# Changing a nanobody against a lophotrochozoan PDZ domain

The target is a PDZ domain-containing protein from Lophotrochozoa, and the sequence used here may be just one domain of it.

Target sequence: MSLLTLEAKLERTEPGTPWGFRMQGGKDFSSPLTIQRVNPGSLAAKCGLQVGDIILKIGNTDTNTLRHKEAQNSILQAGNRLDLLLQR

Starting nanobody: EVQLVESGGGLVQPGGSLRLSCAASGSDFDPLVMAWYRQAPGKGRELVAGITFLGYTKYADSVKGRFTISRDNAKNTLYLQMNSLRPEDTAVYYCAFNIKDKRTGKISDYWGQGTLVTVSS

A model of the two together, with the target as the first chain:
Amino acid sequence: MSLLTLEAKLERTEPGTPWGFRMQGGKDFSSPLTIQRVNPGSLAAKCGLQVGDIILKIGNTDTNTLRHKEAQNSILQAGNRLDLLLQR
Amino acid sequence: EVQLVESGGGLVQPGGSLRLSCAASGSDFDPLVMAWYRQAPGKGRELVAGITFLGYTKYADSVKGRFTISRDNAKNTLYLQMNSLRPEDTAVYYCAFNIKDKRTGKISDYWGQGTLVTVSS
């Protein structure tokens, strides 16, 4: 069995509720988009996101095409559901 | 149905090199991850190296700098170049593809049958 990819399906009741993680990297930094911080007690923490996880997809979008700010905007524009494909 | 066939194993002296290949049969699939695992006698199976569909690679600490994973998308073939081999690299090497079914969304692992690598004087 491979544990190289994980799906995280985060849900919230209102779009203003923070997901509770921060990212580093992106196309403009020539480095993979990576979870830098997971806030304790957050939706991200409850869904099992971990520092160091590489985000391969946000929804249906491959993250190697996204500059850092574009990835941030994709997260901010998510409605009440955020689907992430992670490499651990 | 996806089938994986490894090749390239054999007997080699310490310090030698081998190149493993894993050919995938079938069409119309896009693996999320392709990886090499190994299992030494009496031990559990461990990840050696992986490569994602975005080209990101990951290596076990024990092989960093000596092994290189790569893929040929045109041939649906995964490679492992193994240099500076050591006796502790002796194991059966398995390739594995992690594939998401586009219709159901289910992620499944597919495994080859393994190829033996023996590093000995």

The site lies largely on the target's strands, where hydrophobic Ile54, Leu56 and Leu85 sit among polar residues, including Thr5 and Glu7 near the N-terminus. Numbering runs sequentially along each chain, without an antibody scheme. All structures and outcomes below were computed, with predicted complexes judged at their interface, and none was measured.

At the start, the binder's CDR2 gathered Thr52, Phe53, Leu54 and Tyr56 around target Leu56, while Leu32 in CDR1 rested on target Leu85. In CDR3, Asn98 hydrogen-bonded to target Thr5, and Lys100 and Ile107 met target Glu7. Each design was built from, and compared with, the best so far, called the working design.

## T52Y, I107Q and D109I

For T52Y, I107Q and D109I, the predicted call was far worse. Binder Thr52 had rested on target Leu56 and Ile107 on target Glu7, while Asp109 had no steady partner. No reliable pose emerged afterwards. Tyrosine may have been too bulky at 52, though that change was not tested alone.

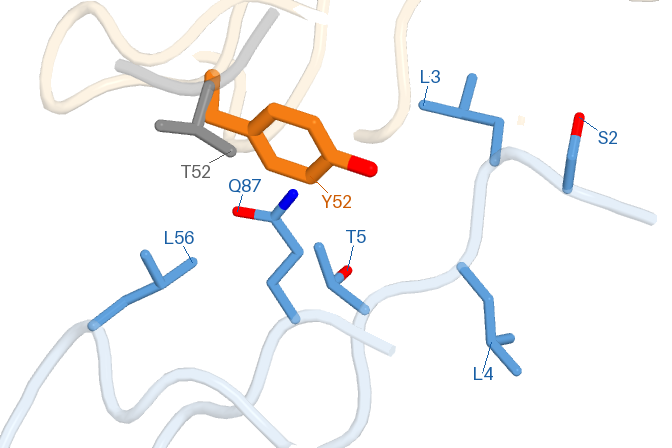
T52Y near target Leu56 and Gln87, with the old side chain gray, the new one orange and target residues blue. Here and below, any dashes link polar atoms that lie close in one sampled model; the text goes by what most predictions agree on, which may be fewer bonds.

## L32V, Y56S and I107P

With L32V, Y56S and I107P, the complex was predicted to form much less readily. Binder Leu32 had reached target Leu85, and Tyr56 had covered target Pro32, Ile54 and Leu56. Shortening both plausibly removed hydrophobic cover, and proline could have constrained CDR3, but the binder could not be placed with confidence.

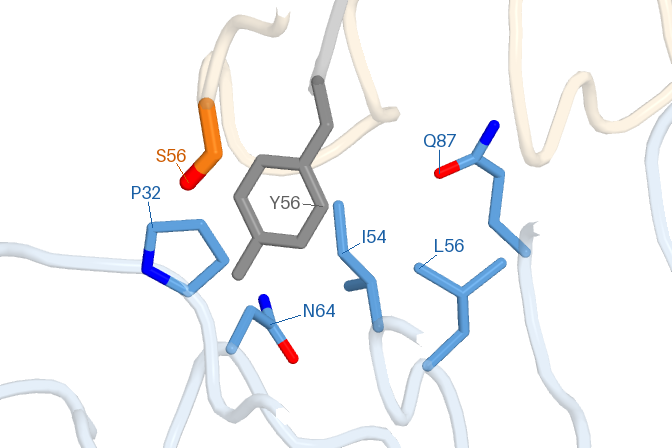
Y56S beside target Pro32, Ile54 and Leu56.

## F53V, L54Y and D109N

The set F53V, L54Y and D109N fell far behind the working design in the prediction. Binder Phe53 had spanned target Leu56, Lys57 and Leu85, and Leu54 had fitted against target Leu56, Asp62 and Asn64. Shrinking one and enlarging its neighbour may have spoiled that fit; no dependable pose remained to inspect.

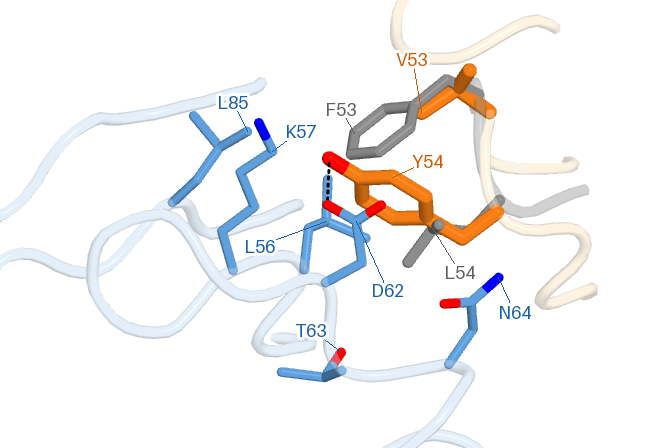
L54Y and F53V near target Leu56, Lys57, Asp62 and Asn64.

## L32Y, F53V and D109Y

The computed verdict on L32Y, F53V and D109Y was much worse, and the binder's position became uncertain. Binder Leu32 and Phe53 had both leaned on target Leu85, so these changes may have disturbed that patch from two sides.

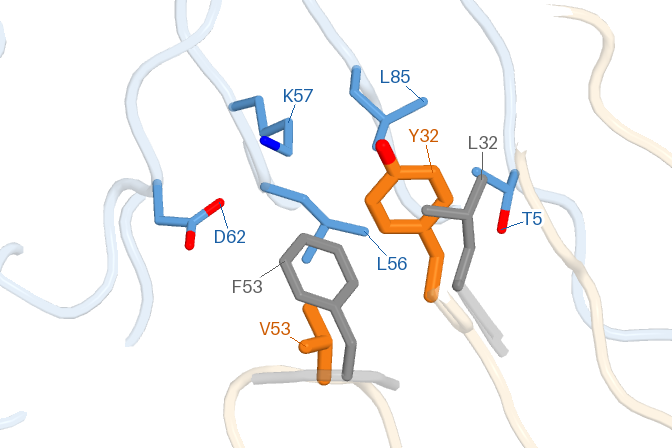
L32Y and F53V near target Thr5, Leu56 and Leu85.

## V33I, A35L and K58D

After V33I, A35L and K58D, modelled complex formation was far less favorable. Binder Val33 had only grazed target Thr5, Lys58 had brushed target Gln87 and Arg88, and Ala35 had no stable contact. These faint contacts do not explain why a credible pose disappeared.

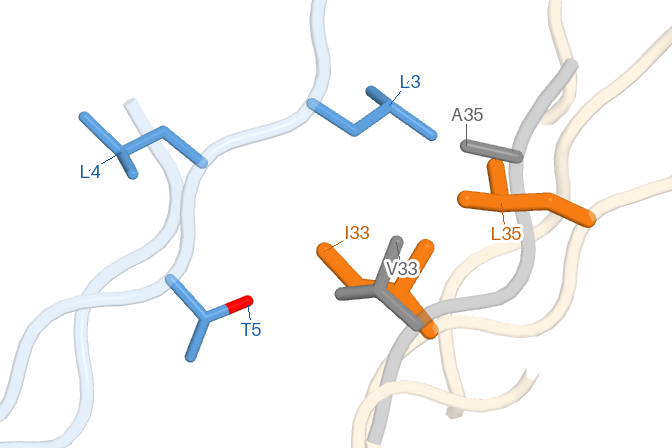
V33I and A35L near target Leu3, Leu4 and Thr5.

## T52V, F53N and K100H

Together, T52V, F53N and K100H were predicted to underperform the working design by a wide margin. No convincing pose was found. Asparagine offers little of the nonpolar surface that binder Phe53 had laid on target Leu56, and mostly neutral histidine is a poor substitute for Lys100 in a salt bridge to target Glu7. Either could have mattered, so the starting sequence still stood.

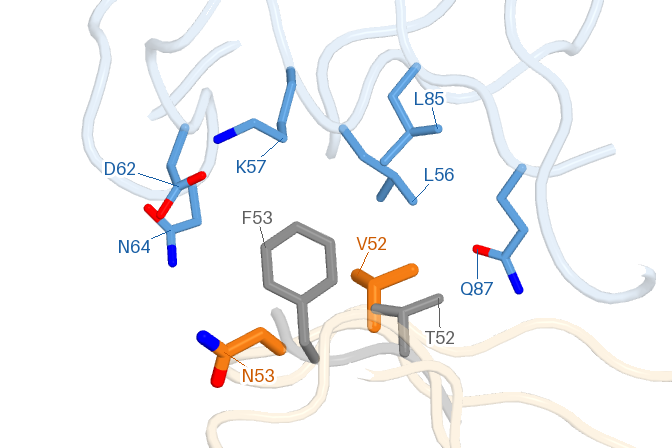
F53N and T52V near target Leu56, Lys57 and Leu85.

## T57K, N98E and I107G

For T57K, N98E and I107G, the predicted call was better, and this became the working design. The pose shifted. Binder Glu98 traded asparagine's hydrogen bond to target Thr5 for bonds to target Ser2 and the Leu3 backbone, a reach its longer side chain may have allowed. Binder Gly107 gave up target Glu7, and the new Lys57 just skimmed target Gln87.

Elsewhere, binder Tyr37 met target Leu3, and Thr52 gained contact with target Leu4 and a hydrogen bond to Gln87, while binder Leu32 left target Leu85. A closer hold on the N-terminal segment may explain the gain.

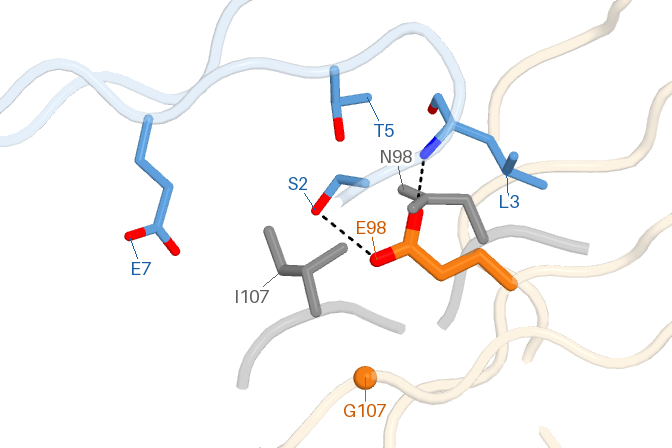
N98E and I107G with target Ser2, Leu3, Thr5 and Glu7.

## I51W, F53L and Y56F

With I51W, F53L and Y56F, the complex was expected to form far less readily, and its geometry was unresolved. Binder Ile51 had scarcely reached target Leu4, so tryptophan added bulk with no obvious partner. The other changes removed an aromatic ring and a hydroxyl from the binder residues flanking target Leu56. Their separate effects are unknown.

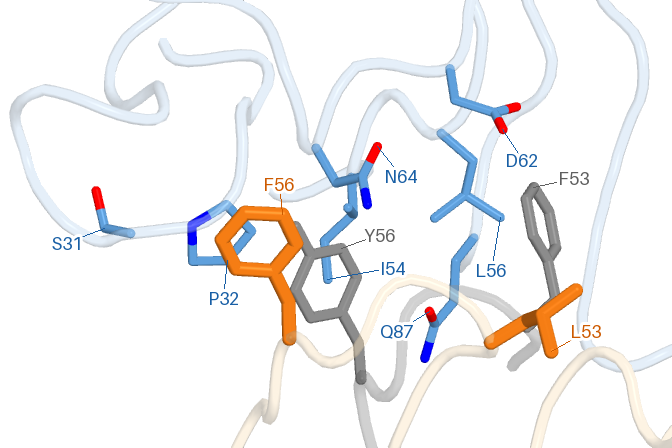
Y56F and F53L near target Pro32, Ile54 and Leu56.

## T52N, Y56W and E98T

The set T52N, Y56W and E98T roughly matched the working design in the prediction and was not kept. In a shifted pose, binder Asn52 preserved the hydrogen bond to target Gln87. Binder Trp56 kept target Pro32 but exchanged Ile54 and Leu56 for Ser30 and Ser31. Binder Thr98 lay against target Leu4 and Thr5 without glutamate's hydrogen bonds. New contacts, including binder Val33 with target Thr5 and Gln87, may have offset the losses.

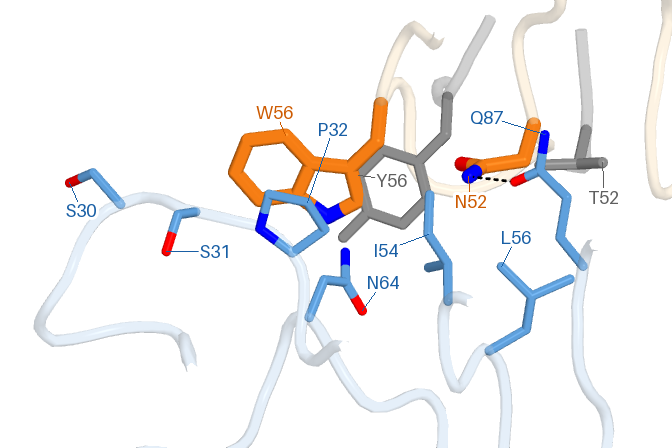
Y56W and T52N with target Ser30, Ser31, Pro32 and Gln87.

## L54D, K58Y and E98Q

The computed verdict on L54D, K58Y and E98Q was far worse, with no trustworthy pose. Aspartate replaced a binder leucine that had touched target Leu56 and Asp62, risking both lost packing and charge repulsion. The other changes altered the binder's hydrogen-bonding partners for the target's two ends, Lys58 at Arg88 and Glu98 at Ser2 and Leu3.

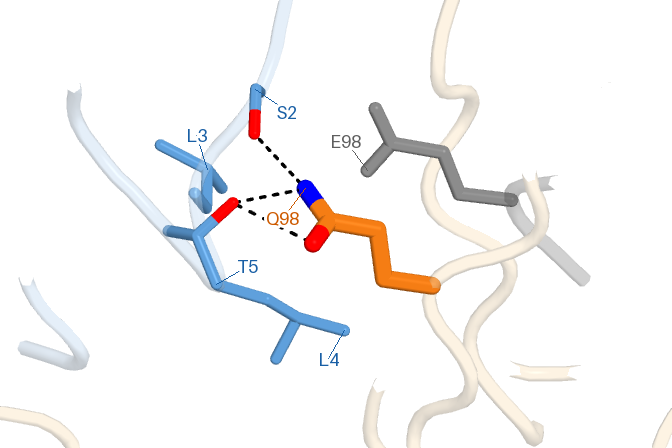
E98Q beside target Ser2, Leu3, Leu4 and Thr5.

## F53Y, Y56R and E98M

After F53Y, Y56R and E98M, predicted complex formation dropped sharply, and the binder found no clear placement. Arginine put a charge where binder Tyr56 had covered nonpolar target residues, Tyr53 added a hydroxyl near that patch, and methionine could not replace binder Glu98's hydrogen bonds. Any of these might have contributed.

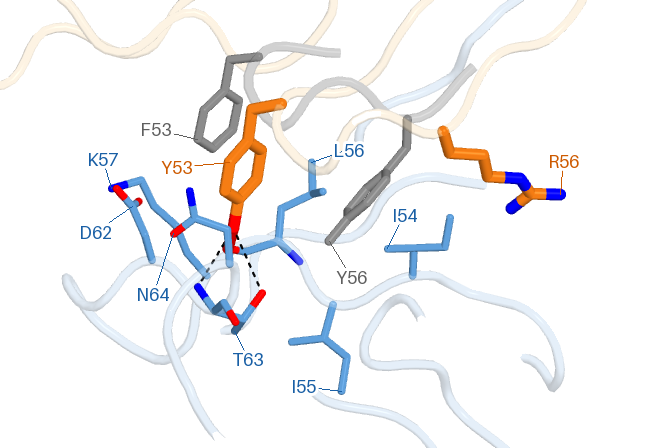
F53Y and Y56R near target Ile54, Leu56 and Lys57.

## V33I, T52N and D101S

Together, V33I, T52N and D101S were predicted to outperform the working design greatly, and all were carried forward. The pose moved again. Binder Val33 had touched target Leu3 and Leu4; isoleucine also reached Thr5 and Gln87, suggesting that its extra carbon filled available space. Binder Asn52 shed threonine's packing but kept the bond to target Gln87, and position 101 remained without steady contact. Binder Leu32 now met target Thr5, and Leu47 moved from target Leu4 to Leu3.

Both V33I and T52N had appeared in discarded designs, which shows why one change cannot be judged from its group's result.

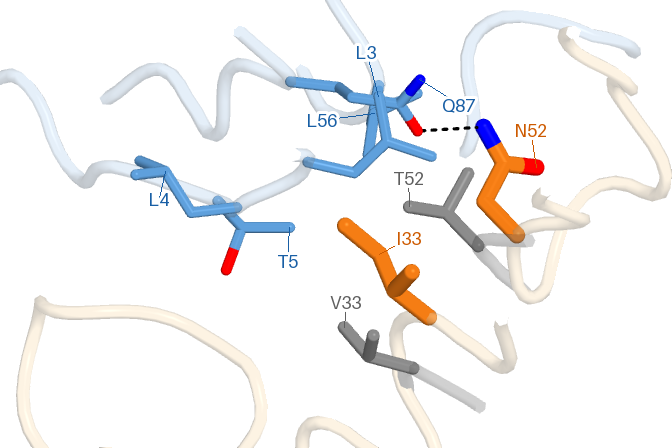
V33I and T52N with target Leu3, Leu4, Thr5 and Gln87.

## I33G, F53L and R103T

For I33G, F53L and R103T, the predicted call was much worse. As the pose shifted, binder Gly33 kept only a faint touch on target Leu4, and Leu53 held target Leu56 but lost Lys57 and Leu85. Binder Thr103 lost arginine's hydrogen bonds to target Thr5 and its salt bridge to Glu7. All three smaller residues left the target less covered, a likely reason for the decline.

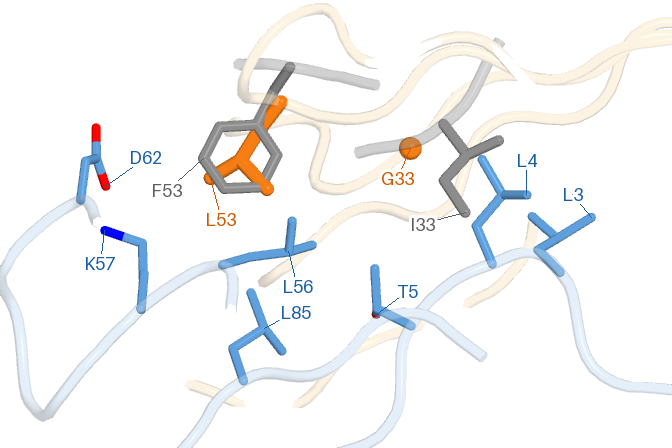
F53L and I33G near target Leu4, Leu56, Lys57 and Leu85.

## P31I, M34Q and S108P

With P31I, M34Q and S108P, the complex was predicted to form more readily, making this the working design. Binder positions 31 and 34 had no steady target contact before or after. Binder Pro108 newly grazed target Leu3, and Arg103 lost a hydrogen bond to target Thr5. The contacts do not explain the gain, though altered loop shape or stiffness might.

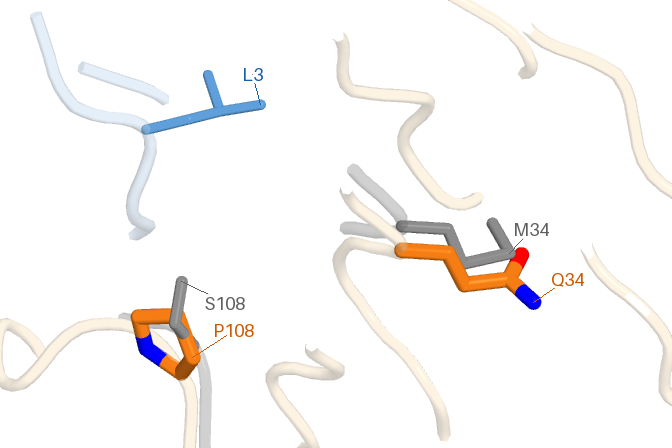
S108P and M34Q, with target Leu3.

## I33M, Y56I and G105F

The set I33M, Y56I and G105F trailed the working design badly in the prediction. Binder Met33 retained only target Leu3, and Ile56 no longer reached target Leu56. Binder Phe105 touched target Thr5, Leu6, Glu7 and Leu85, but glycine's backbone hydrogen bond to Thr5 vanished, as did binder Glu98's bond to that backbone. The added bulk may have pushed CDR3 off the strand.

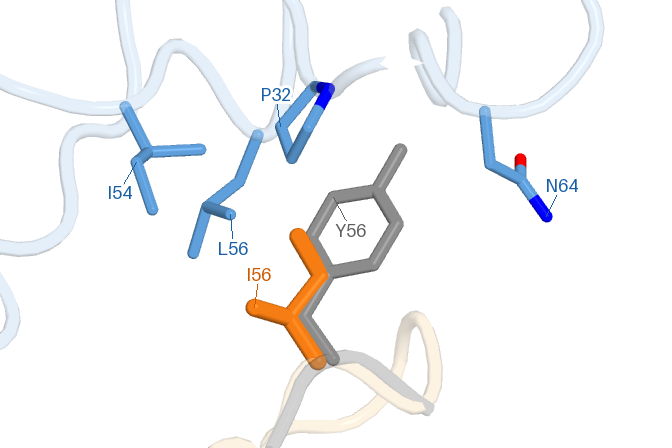
Y56I beside target Pro32, Ile54 and Leu56.

## I33L, L54F and Y56W

The computed verdict on I33L, L54F and Y56W was far worse. Binder Leu33 and Phe54 kept their predecessors' partners, Trp56 exchanged target Leu56 for Asn64, and binder Leu32 lost target Thr5. Such modest differences hardly explain so large a drop, especially as Trp56 had been tolerated in another setting. Side-chain shape may have mattered.

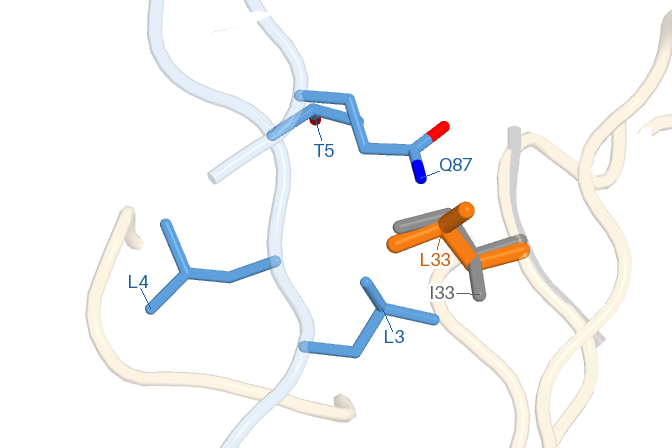
I33L with target Leu3, Leu4, Thr5 and Gln87.

## I33R, T104I and G105D

After I33R, T104I and G105D, the modelled complex formed much less readily. Binder Arg33 added hydrogen bonds to target Thr5, Gln87 and the Leu3 backbone. However, binder Ile104 lost threonine's bond to the target Glu7 backbone, and Asp105 lost glycine's to Thr5, both barely meeting the strand. The new bonds apparently could not compensate, and placing a charge among leucines may itself have been costly.

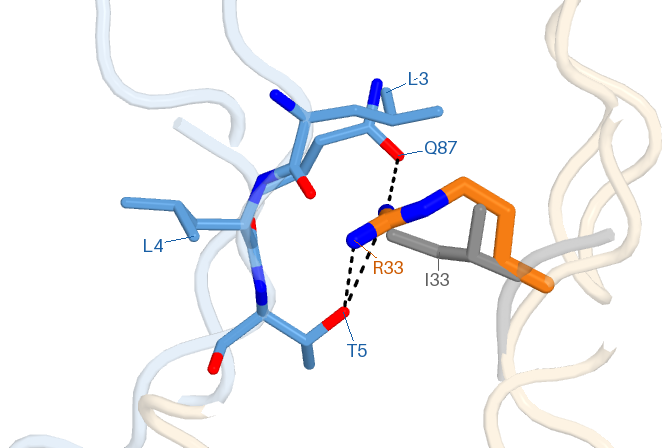
I33R with target Leu3, Leu4, Thr5 and Gln87.

## I33P, Y59M and E98T

Together, I33P, Y59M and E98T were predicted to fall far short of the working design. Binder Pro33 lost target Leu4, and Met59 lost tyrosine's slight touch on target Met1. Binder Glu98 had been hydrogen-bonded to both the side chain and backbone of target Thr5, whereas Thr98 made no steady contact. Threonine, tolerated in an earlier pose, was probably too short for this one.

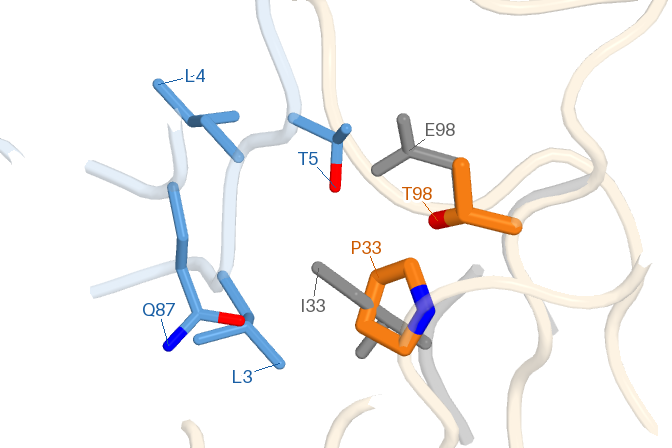
I33P and E98T near target Leu3, Leu4 and Thr5.

## The best design

The best design was the one that added P31I, M34Q and S108P, while carrying V33I, T52N, T57K, N98E, D101S and I107G. It was predicted to be far better than the start, with a confidently modelled interface.

Final nanobody: EVQLVESGGGLVQPGGSLRLSCAASGSDFDILIQAWYRQAPGKGRELVAGINFLGYKKYADSVKGRFTISRDNAKNTLYLQMNSLRPEDTAVYYCAFEIKSKRTGKGPDYWGQGTLVTVSS

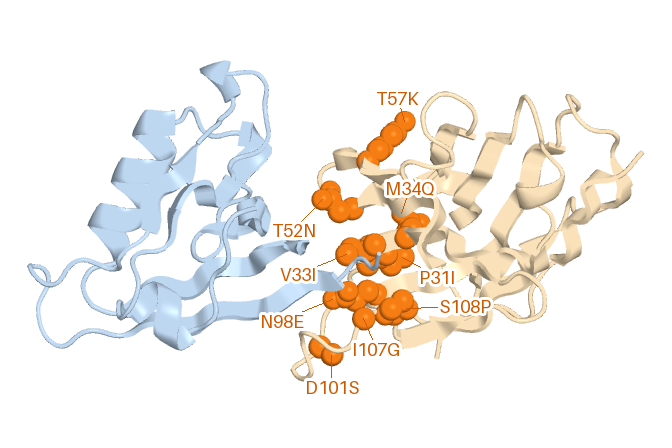
The whole final complex, with the target pale blue, the binder pale orange and side chains that differ from the start as orange spheres.

## What this target wants from a binder

The predictions favor a binder that holds two neighbouring surfaces. Around target Leu56, they favor the hydrophobic and aromatic side chains of binder Phe53, Leu54 and Tyr56, with a small polar residue such as Asn52 bonding to target Gln87.

Along the target's N-terminal segment, they favor branched, nonpolar Ile33 against target Leu3, Leu4 and Thr5, supported by binder Leu32 and framework Leu47. They also favor a long hydrogen-bond acceptor, Glu98, at target Thr5, with binder Thr104 and Gly105 bonding to the strand's backbone.

They argue against shrinking or charging the binder's hydrophobic CDR2 residues, replacing Ile33, or giving Gly105 a side chain, even when new contacts appear. Because changes always came in groups, each preference remains an inference from computed structures.